Biochemist: The target is the putative pre-16S rRNA nuclease from Syntrophomonas wolfei, and the binder is a nanobody.

Target sequence: MRIMGLDLGEKRIGIAFSDPMGWTAQGHSILQRKGLKKDLSYLQELCQEFQVEKIVLGLPLNMNGTMGPKALETQEFARALQEALKIPVDFWDERLSSKSAERVLLEADLSRKRRKELIDKIAAVHILQAYLDGGSLGKDY

Starting nanobody: QVQLQESGGGLVQAGGSLRLSCAVSGITVSRVTMYWYRQAPGKQRELVAIIAINGRTFYADSAKGRFTISRDNTKNTVYLQMDNLKPEDTAVYYCNAMALAAEYWGQGTQVTVSS

Co-folded model of the target and the binder:
């Protein structure tokens, strides 16, 4: 099962894919946003090319854990995405704990040049990997 | 034929509790994202809560700490537990399913909170 992870930004969308076994996330690309219709068309082509069966979209929650304006915009994008692509869309909480943020930063900080290479994709990889780990650890049935 | 049927609404005094139910047929609640929305008189429909396919839950700020969305996969039913109700919670509450074939809505259940 190949899963696509998305990090929705105002100007860019970060894109990651799982391996075919659904165990690890790898960064793929950054989409420069050109408007909803063009963005969805591009994502549809990627999903067809990689035979994506599920999409995971990070929700940028407020610090208190509720959906603010950005999370609501993301949820509306998710509805449009599922309607256009006919692929199930699931959500993941984007909030980083201090320990989670430190782990990501430590991996990037191991090589400052490698950190720059990963900056555009790191959020999408983080979202997708956390989703895959959460399914493996808590719901292994 | 997909059908969503809300129940559990009614009149309750401020500070009280209600549990709304959304009985679903024609689709499996664990395979789609399920939502609760509400609409007060003269206002636009607003999102209250989400239960994602993976079972994680997300809430609007207005529901903060008072409402809980859940589902029972054996009954194919989604719930909204509403505690510490306030007059501003008065609205028609709708459940909504975003399935692959189409988006589905229930007919709604009225919740009225008296002061």
């Amino acid at each position: 099962m190949r899963i696509m992870g998305l990090d929705l930004g105002e100007k860019r969308i970060g894109i990651a894919f799982s391996d075919p076994m659904g165990w690890t996330a790898q960064g793929h690309s950054i989409l420069q946003r050109k408007g909803l219709k063009k963005d969805l068309s591009y994502l549809q082509e990627l999903c067809q090319e990689f035979q994506v069966e599920k999409i995971v979209l990070g929700l940028p929650l407020n610090m208190n854990g509720t959906m603010g304006p950005k999370a609501l915009e993301t949820q509306e994008f998710a509805r449009a995405l599922q309607e256009a692509l006919k692929i199930p869309v699931d959500f993941w909480d984007e909030r980083l704990s201090s320990k989670s943020a430190e782990r990501v930063l430590l991996e990037a900080d191991l090589s400052r040049k490698r950190r720059k290479e990963l900056i555009d994709k790191i959020a999408a990889v983080h979202i997708l990997q956390a989703y895959l780990d959460g399914g493996s650890l808590g719901k292994d049935y | 034929q997909v059908q969503l049927q809300e129940s559990g609404g009614g009149l309750v005094q401020a500070g009280g509790s209600l549990r709304l139910s959304c009985a679903v047929s024609g689709i499996t609640v664990s395979r789609v994202t399920m939502y609760w929305y509400r609409q007060a008189p003269g206002k636009q429909r607003e999102l209250v809560a989400i239960i994602a396919i993976n079972g994680r839950t997300f809430y609007a700020d207005s529901a903060k700490g008072r409402f809980t969305i859940s589902r029972d996969n054996t009954k194919n039913t989604v719930y909204l537990q509403m505690d510490n109700l306030k007059p501003e919670d008065t609205a028609v509450y709708y459940c909504n399913a975003m399935a692959l074939a189409a988006e589905y809505w229930g007919q709604g259940t009225q919740v009225t909170v008296s002061s």

How does this design sit on the target?

Structural biologist: Its CDR2 lies against the target strand carrying Asp90, Phe91 and Trp92, and against a nearby hydrophobic patch around Met67. CDR1 reaches Gln75 on a target helix, while CDR3 follows that helix past Arg79 and Gln82 to the loop from Lys86 to Pro88. Numbering is sequential along each chain and follows no antibody scheme. All the structures and effects here are computed predictions for the interface, not measurements.

Biochemist: We compare each trial with the best design so far, the reference. What does N54D in CDR2 do?

Structural biologist: It is expected to reduce affinity sharply. The binder's Asn54 touches target Asp90 and Tyr131 and hydrogen-bonds to the backbone of Phe91. Aspartate loses the amide donor and would put a negative charge beside Asp90, which may be why no reliable binding arrangement emerges.

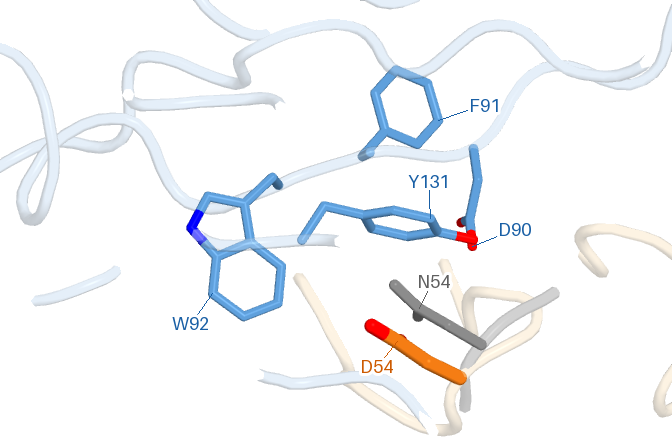
N54D near Asp90, Phe91 and Tyr131, with the old side chain gray, the new one orange and target residues blue. Here and below, any dashes link polar atoms that lie close in one sampled model; the text goes by what most predictions agree on, which may be fewer bonds.

Biochemist: And I50K, also in CDR2?

Structural biologist: This edit is expected to reduce affinity greatly, leaving the nanobody's placement uncertain. Its Ile50 rests on target Met67, and lysine would probably pay heavily for burying a charge against that nonpolar surface.

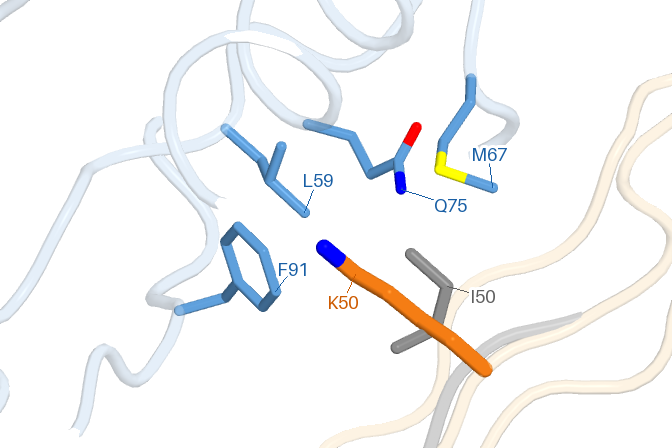
I50K laid onto the earlier design's pose, with target Leu59, Met67, Gln75 and Phe91.

Biochemist: What about F58Y in the same loop?

Structural biologist: A large reduction in affinity is expected. The binder's Phe58 nestles among target Leu59, Leu61, Met67 and Phe91, whereas the variant has no dependable pose. Tyrosine adds just a hydroxyl, so I infer that this patch lacks room or a partner for it.

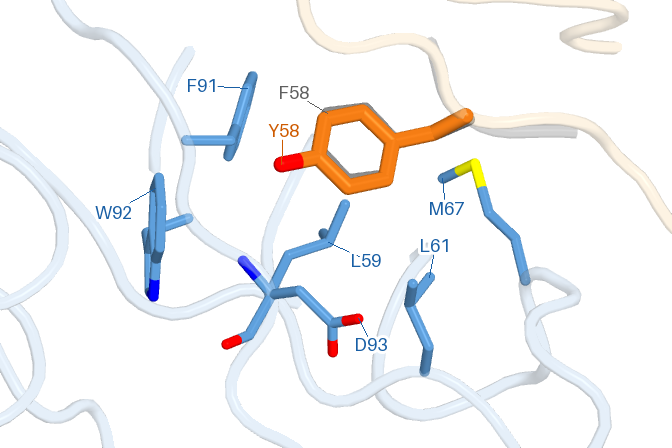
F58Y among target Leu59, Leu61, Met67 and Phe91.

Biochemist: How does L100P in CDR3 fare?

Structural biologist: It is expected to enhance affinity and becomes the reference. Leu100 touches target Gln82, Lys86, Ile87 and Pro88, with a backbone hydrogen bond to Lys86. Proline keeps only the packing against Lys86 and Pro88, while binder Ile53 gains packing against target Asp90. Contacts alone hardly explain the gain, but proline's ring may hold the loop in a suitable shape.

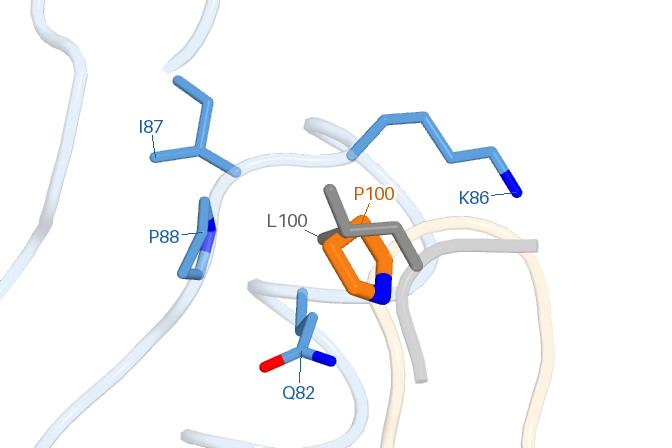
L100P beside target Gln82, Lys86, Ile87 and Pro88.

Biochemist: With Pro100 carried forward, what does R31I in CDR1 do?

Structural biologist: It is expected to reduce affinity severely. The binder's Arg31 only grazes target Tyr141, yet with isoleucine the complex cannot be modelled confidently. So faint a contact doesn't explain the loss.

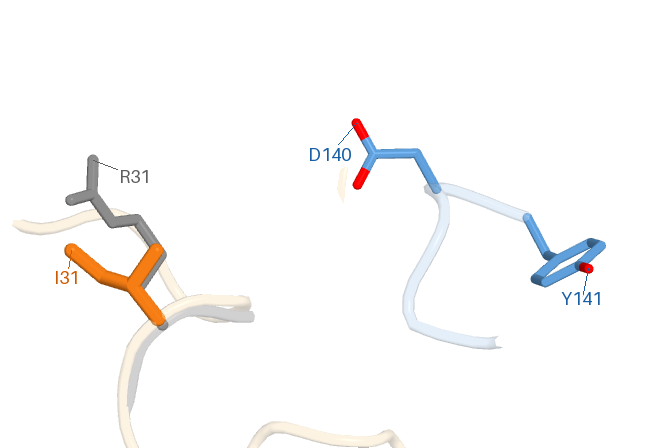
R31I near target Asp140 and Tyr141.

Biochemist: Back in CDR2, what about F58V?

Structural biologist: Expect a steep reduction in affinity. In this reference, Phe58 contacts target Leu59, Leu61, Met67, Phe91 and also Asp93. Valine is hydrophobic but probably too short to span that patch, and no convincing pose remains.

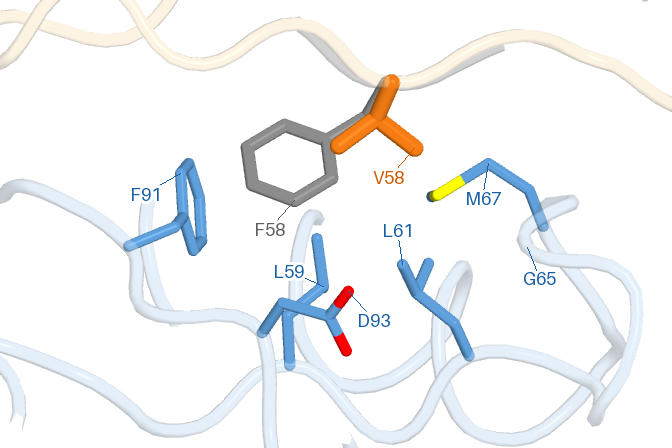
F58V with target Leu59, Leu61, Met67, Phe91 and Asp93.

Biochemist: And F58N?

Structural biologist: That too is expected to reduce affinity greatly, with no trustworthy placement. Asparagine is smaller than phenylalanine and polar, so it seems a poor substitute against the target's leucines and methionine.

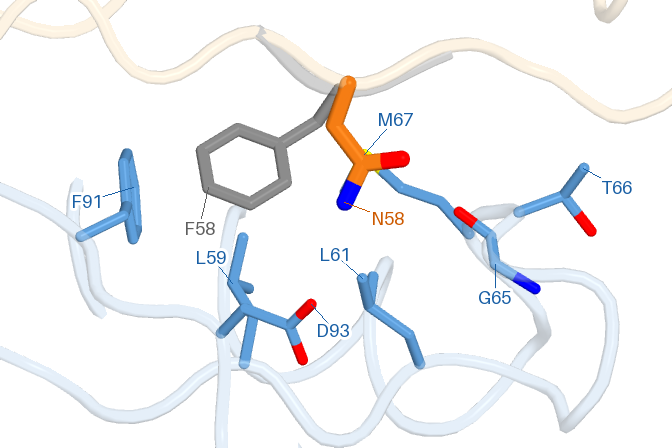
F58N laid onto the earlier design's pose, near target Leu59, Leu61, Met67 and Phe91.

Biochemist: What happens with A101G in CDR3?

Structural biologist: It is expected to enhance affinity substantially, giving a new reference. Ala101 merely brushes target Lys86, but Gly101 forms a backbone-to-backbone hydrogen bond with target Gln82, replacing the bonds that the binder's Met98 and Ala99 backbones make to that residue. Binder Pro100 now reaches target Ile87, and binder Ala52 meets target Phe91. Glycine permits backbone angles that other residues resist, which probably lets the loop settle differently.

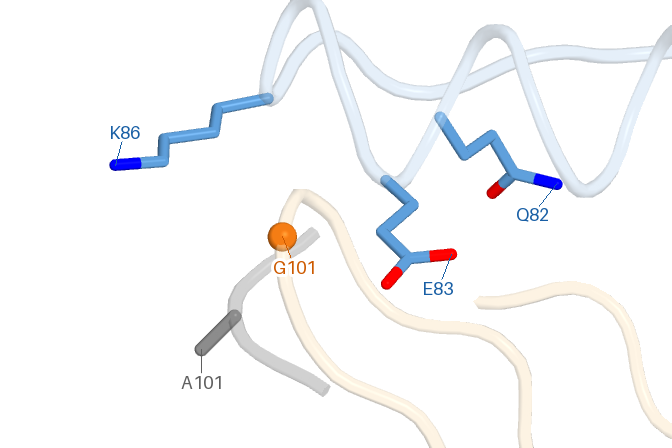
A101G beside target Gln82, Glu83 and Lys86.

Biochemist: How does N54D behave on this reference?

Structural biologist: It is again expected to reduce affinity, though less drastically. Asp54 keeps the backbone hydrogen bond to target Asp90, but loses the bond to Phe91 and the packing on Asp90 and Tyr131. Binder Ala52 also parts from Phe91. The two aspartates sit close together, supporting repulsion as one cause.

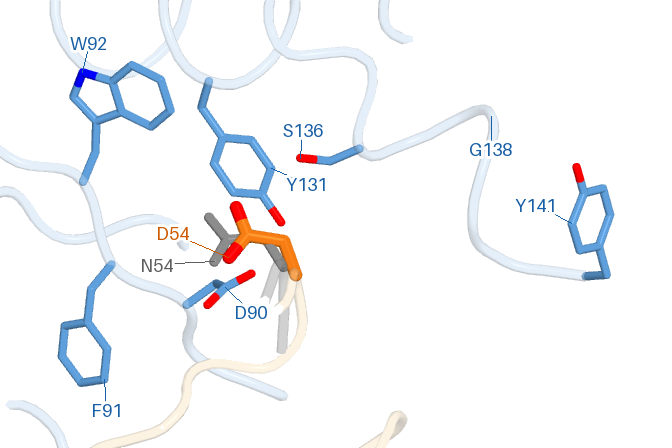
N54D with target Asp90, Phe91, Trp92 and Tyr131.

Biochemist: What about T33N in CDR1 together with A99G and E103D in CDR3?

Structural biologist: Together they are expected to enhance affinity, and all three enter the reference. Like threonine, Asn33 hydrogen-bonds to the target's Val89 backbone and leans on Phe91. Gly99 still skims target Gln82, and the shorter Asp103 preserves the salt bridge to target Arg79. Elsewhere, binder Asn54 gains a hydrogen bond to target Asp90 as Ile53 loses its packing there. This trial can't assign the credit to any one edit.

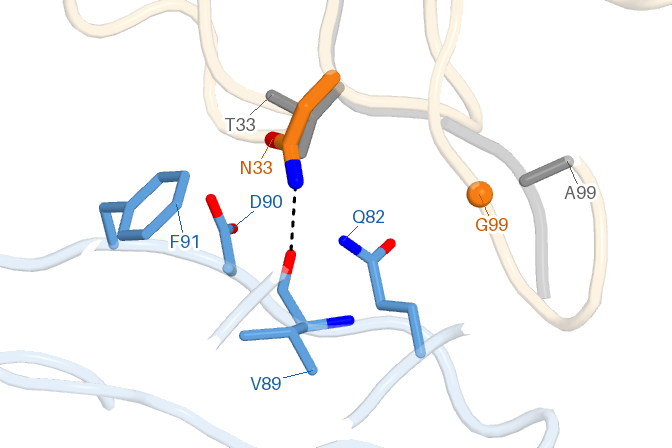
T33N and A99G with target Gln82, Val89, Asp90 and Phe91.

Biochemist: And G101I in CDR3?

Structural biologist: Affinity is expected to be much reduced. The backbone bond from Gly101 to target Gln82 disappears, and isoleucine scarcely reaches Lys86. Binder residues 98 and 99 resume their backbone bonds to Gln82, while Pro100 leaves target Ile87 and Pro88. Binder Tyr35 picks up target Arg79. The loop's bonding resembles the alanine version, suggesting that a side chain here obstructs the favored shape.

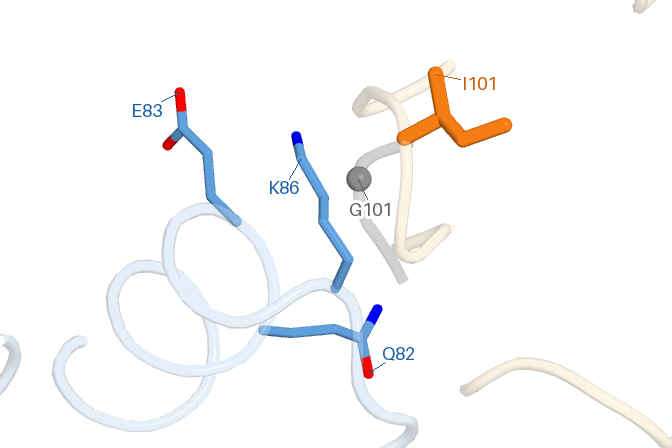
G101I near target Gln82, Glu83 and Lys86.

Biochemist: What does N96R do at the start of CDR3?

Structural biologist: Predicted affinity stays about the same. Asn96 hydrogen-bonds to target Arg79, whereas arginine sets a like charge beside it. Binder Tyr37 loses its hydrogen bond to Arg79, Asp103 loses its salt bridge, and Met98 trades target Gln82 for Ala78. Those changes look costly, so the contacts don't account for the outcome.

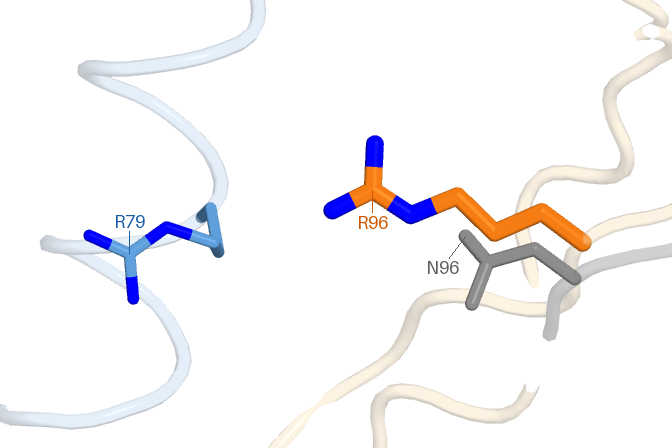
N96R beside target Arg79.

Biochemist: How about I50V, A52I and F58T together in CDR2?

Structural biologist: The combination is expected to reduce affinity heavily, and its pose is unresolved. In the reference, Ile50 covers target Met67, Ala52 touches target Phe91, and Phe58 spans both. Shrinking two side chains while enlarging another may spoil that fit, though their effects can't be separated.

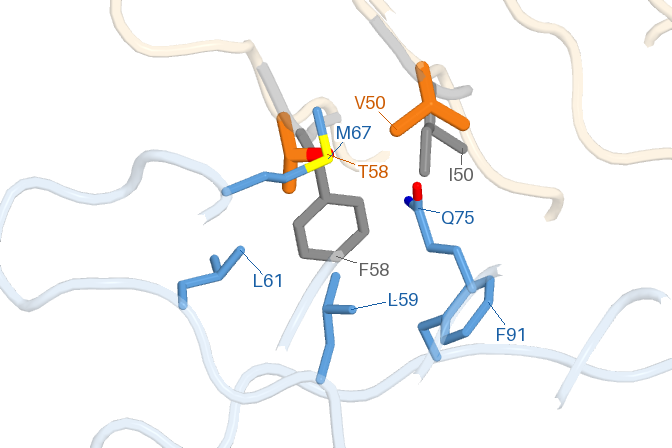
F58T and I50V with target Leu59, Leu61, Met67 and Phe91.

Biochemist: And Y35N, R56K and P100Y, one in each CDR?

Structural biologist: Little change in affinity is expected, so the reference stands. Asn35 keeps tyrosine's hydrogen bond to target Gln75 without the packing, and Lys56 lies on target Trp92 as arginine does. Tyr100 gives up proline's contacts with the target's Lys86 to Pro88 loop and just grazes Gln82. New packing by binder Ile53 on target Asp90, and by Met98 on target Ala78 and Phe91, may compensate.

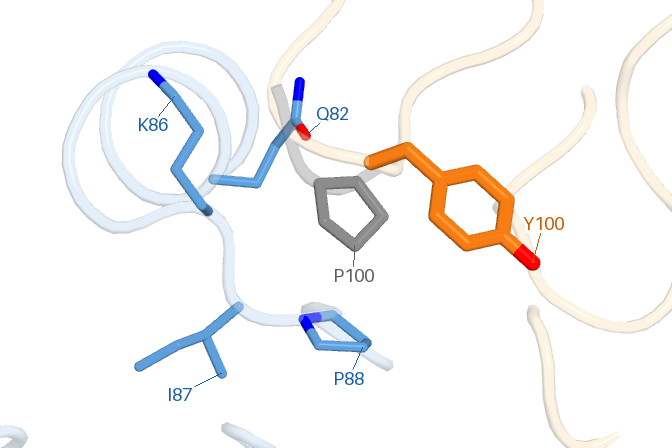
P100Y near target Gln82, Lys86, Ile87 and Pro88.

Biochemist: What does Y35F do alone?

Structural biologist: It is expected to leave affinity essentially unchanged. Without its hydroxyl, the ring leaves target Gln75 and rests against Arg79. Binder Ile53, Asn54 and Met98 gain packing while Pro100 loses some. The hydrogen bond to Gln75 appears dispensable.

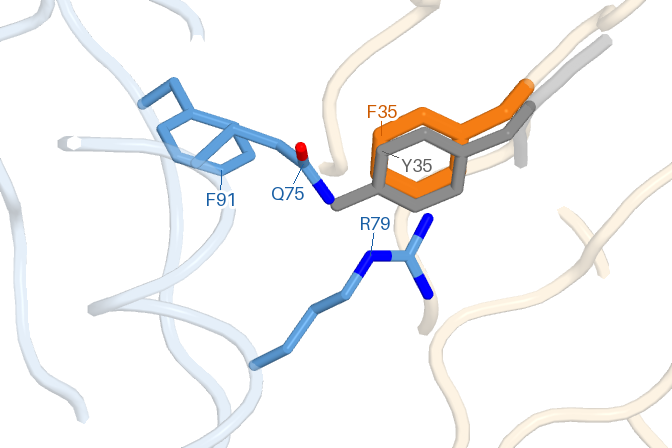
Y35F with target Gln75, Arg79 and Phe91.

Biochemist: What about M98L in CDR3?

Structural biologist: That edit is expected to reduce affinity. Leucine touches target Arg79 and Gln82 just as methionine does, and binder Ile50 and Ile53 even gain packing, so the contacts offer no clear cause. Perhaps the flexible, unbranched methionine fits the helix surface more closely.

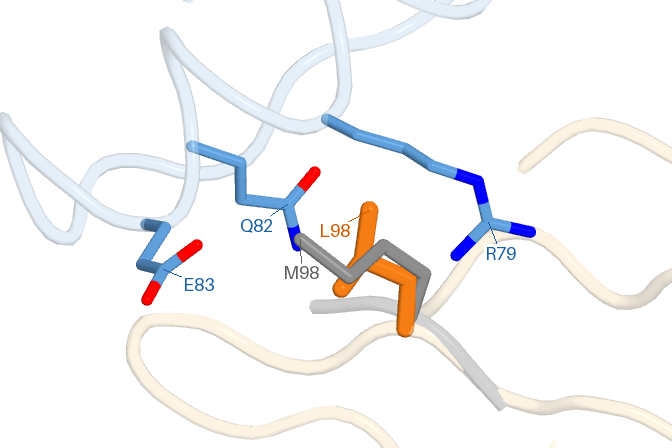
M98L beside target Arg79, Gln82 and Glu83.

Biochemist: And N96S?

Structural biologist: Here a large reduction in affinity is expected. Serine loses the hydrogen bond to target Arg79 and makes no lasting target contact, although binder Ile53 gains packing on Asp90. Arginine also loses that bond without a penalty, so the trouble may lie partly in the space that a small serine leaves empty.

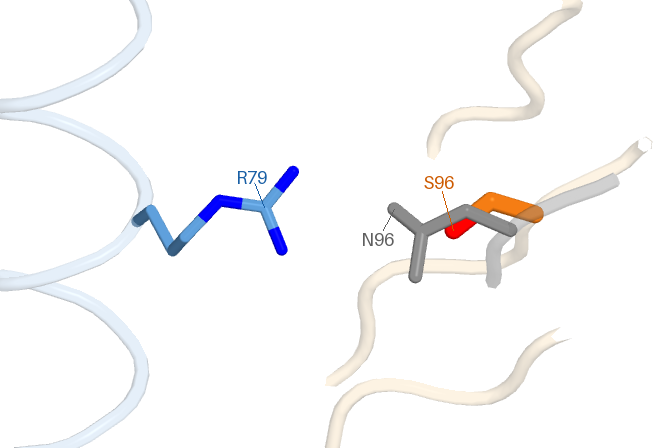
N96S near target Arg79.

Biochemist: What does G99A, restoring alanine in CDR3, do?

Structural biologist: Affinity is expected to hold steady. Either residue makes only glancing contact with target Gln82. At target Asp90, binder Ile53 regains packing and Asn54 loses its added hydrogen bond. This suggests that the earlier gain from three edits owes more to T33N, E103D or both than to A99G.

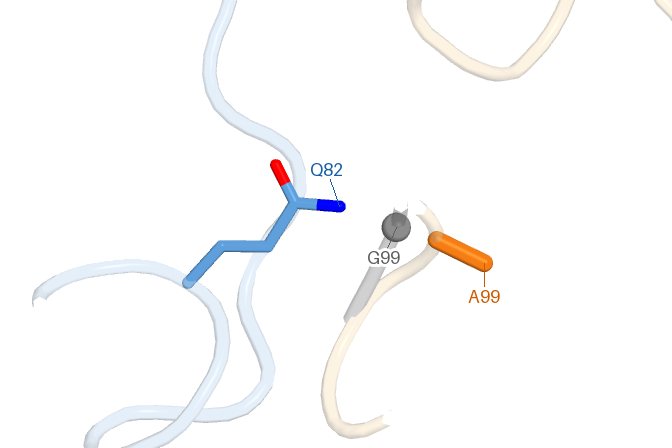
G99A beside target Gln82.

Biochemist: Which design comes out best overall?

Structural biologist: The one carrying T33N, A99G, L100P, A101G and E103D. Together these edits are expected to enhance affinity greatly over the start, and the interface is predicted with confidence.

Final nanobody: QVQLQESGGGLVQAGGSLRLSCAVSGITVSRVNMYWYRQAPGKQRELVAIIAINGRTFYADSAKGRFTISRDNTKNTVYLQMDNLKPEDTAVYYCNAMGPGADYWGQGTQVTVSS

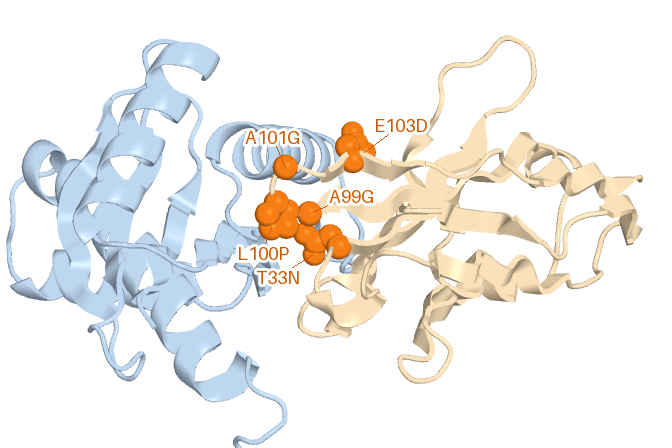
The whole final complex, with the target pale blue, the binder pale orange and side chains that differ from the start as orange spheres.

Biochemist: So what does this target want from a binder?

Structural biologist: The predictions favor a close hydrophobic fit over target Leu59, Leu61, Met67 and Phe91, supplied by the binder's Phe58 and Ile50. Avoid a hydroxyl or a smaller side chain at 58, and lysine at 50. Along the target strand from Val89 to Phe91, they favor neutral hydrogen-bonding groups, as in binder Asn33 and Asn54, and disfavor an acid at 54 beside Asp90.

Against the target helix, the favored CDR3 has Asn96 and an acidic residue 103 facing Arg79, with methionine at 98 and glycine at 101, whose backbone bonds to Gln82. Serine at 96, leucine at 98, and alanine or isoleucine at 101 all lower predicted affinity. Proline is preferred to leucine at 100, facing the target's Lys86 loop.

Binder positions 35 and 99 look more forgiving, as do 56 and 100 in one combined trial. The predictions also favor keeping Arg31 over isoleucine, even though it has almost no contact with the target.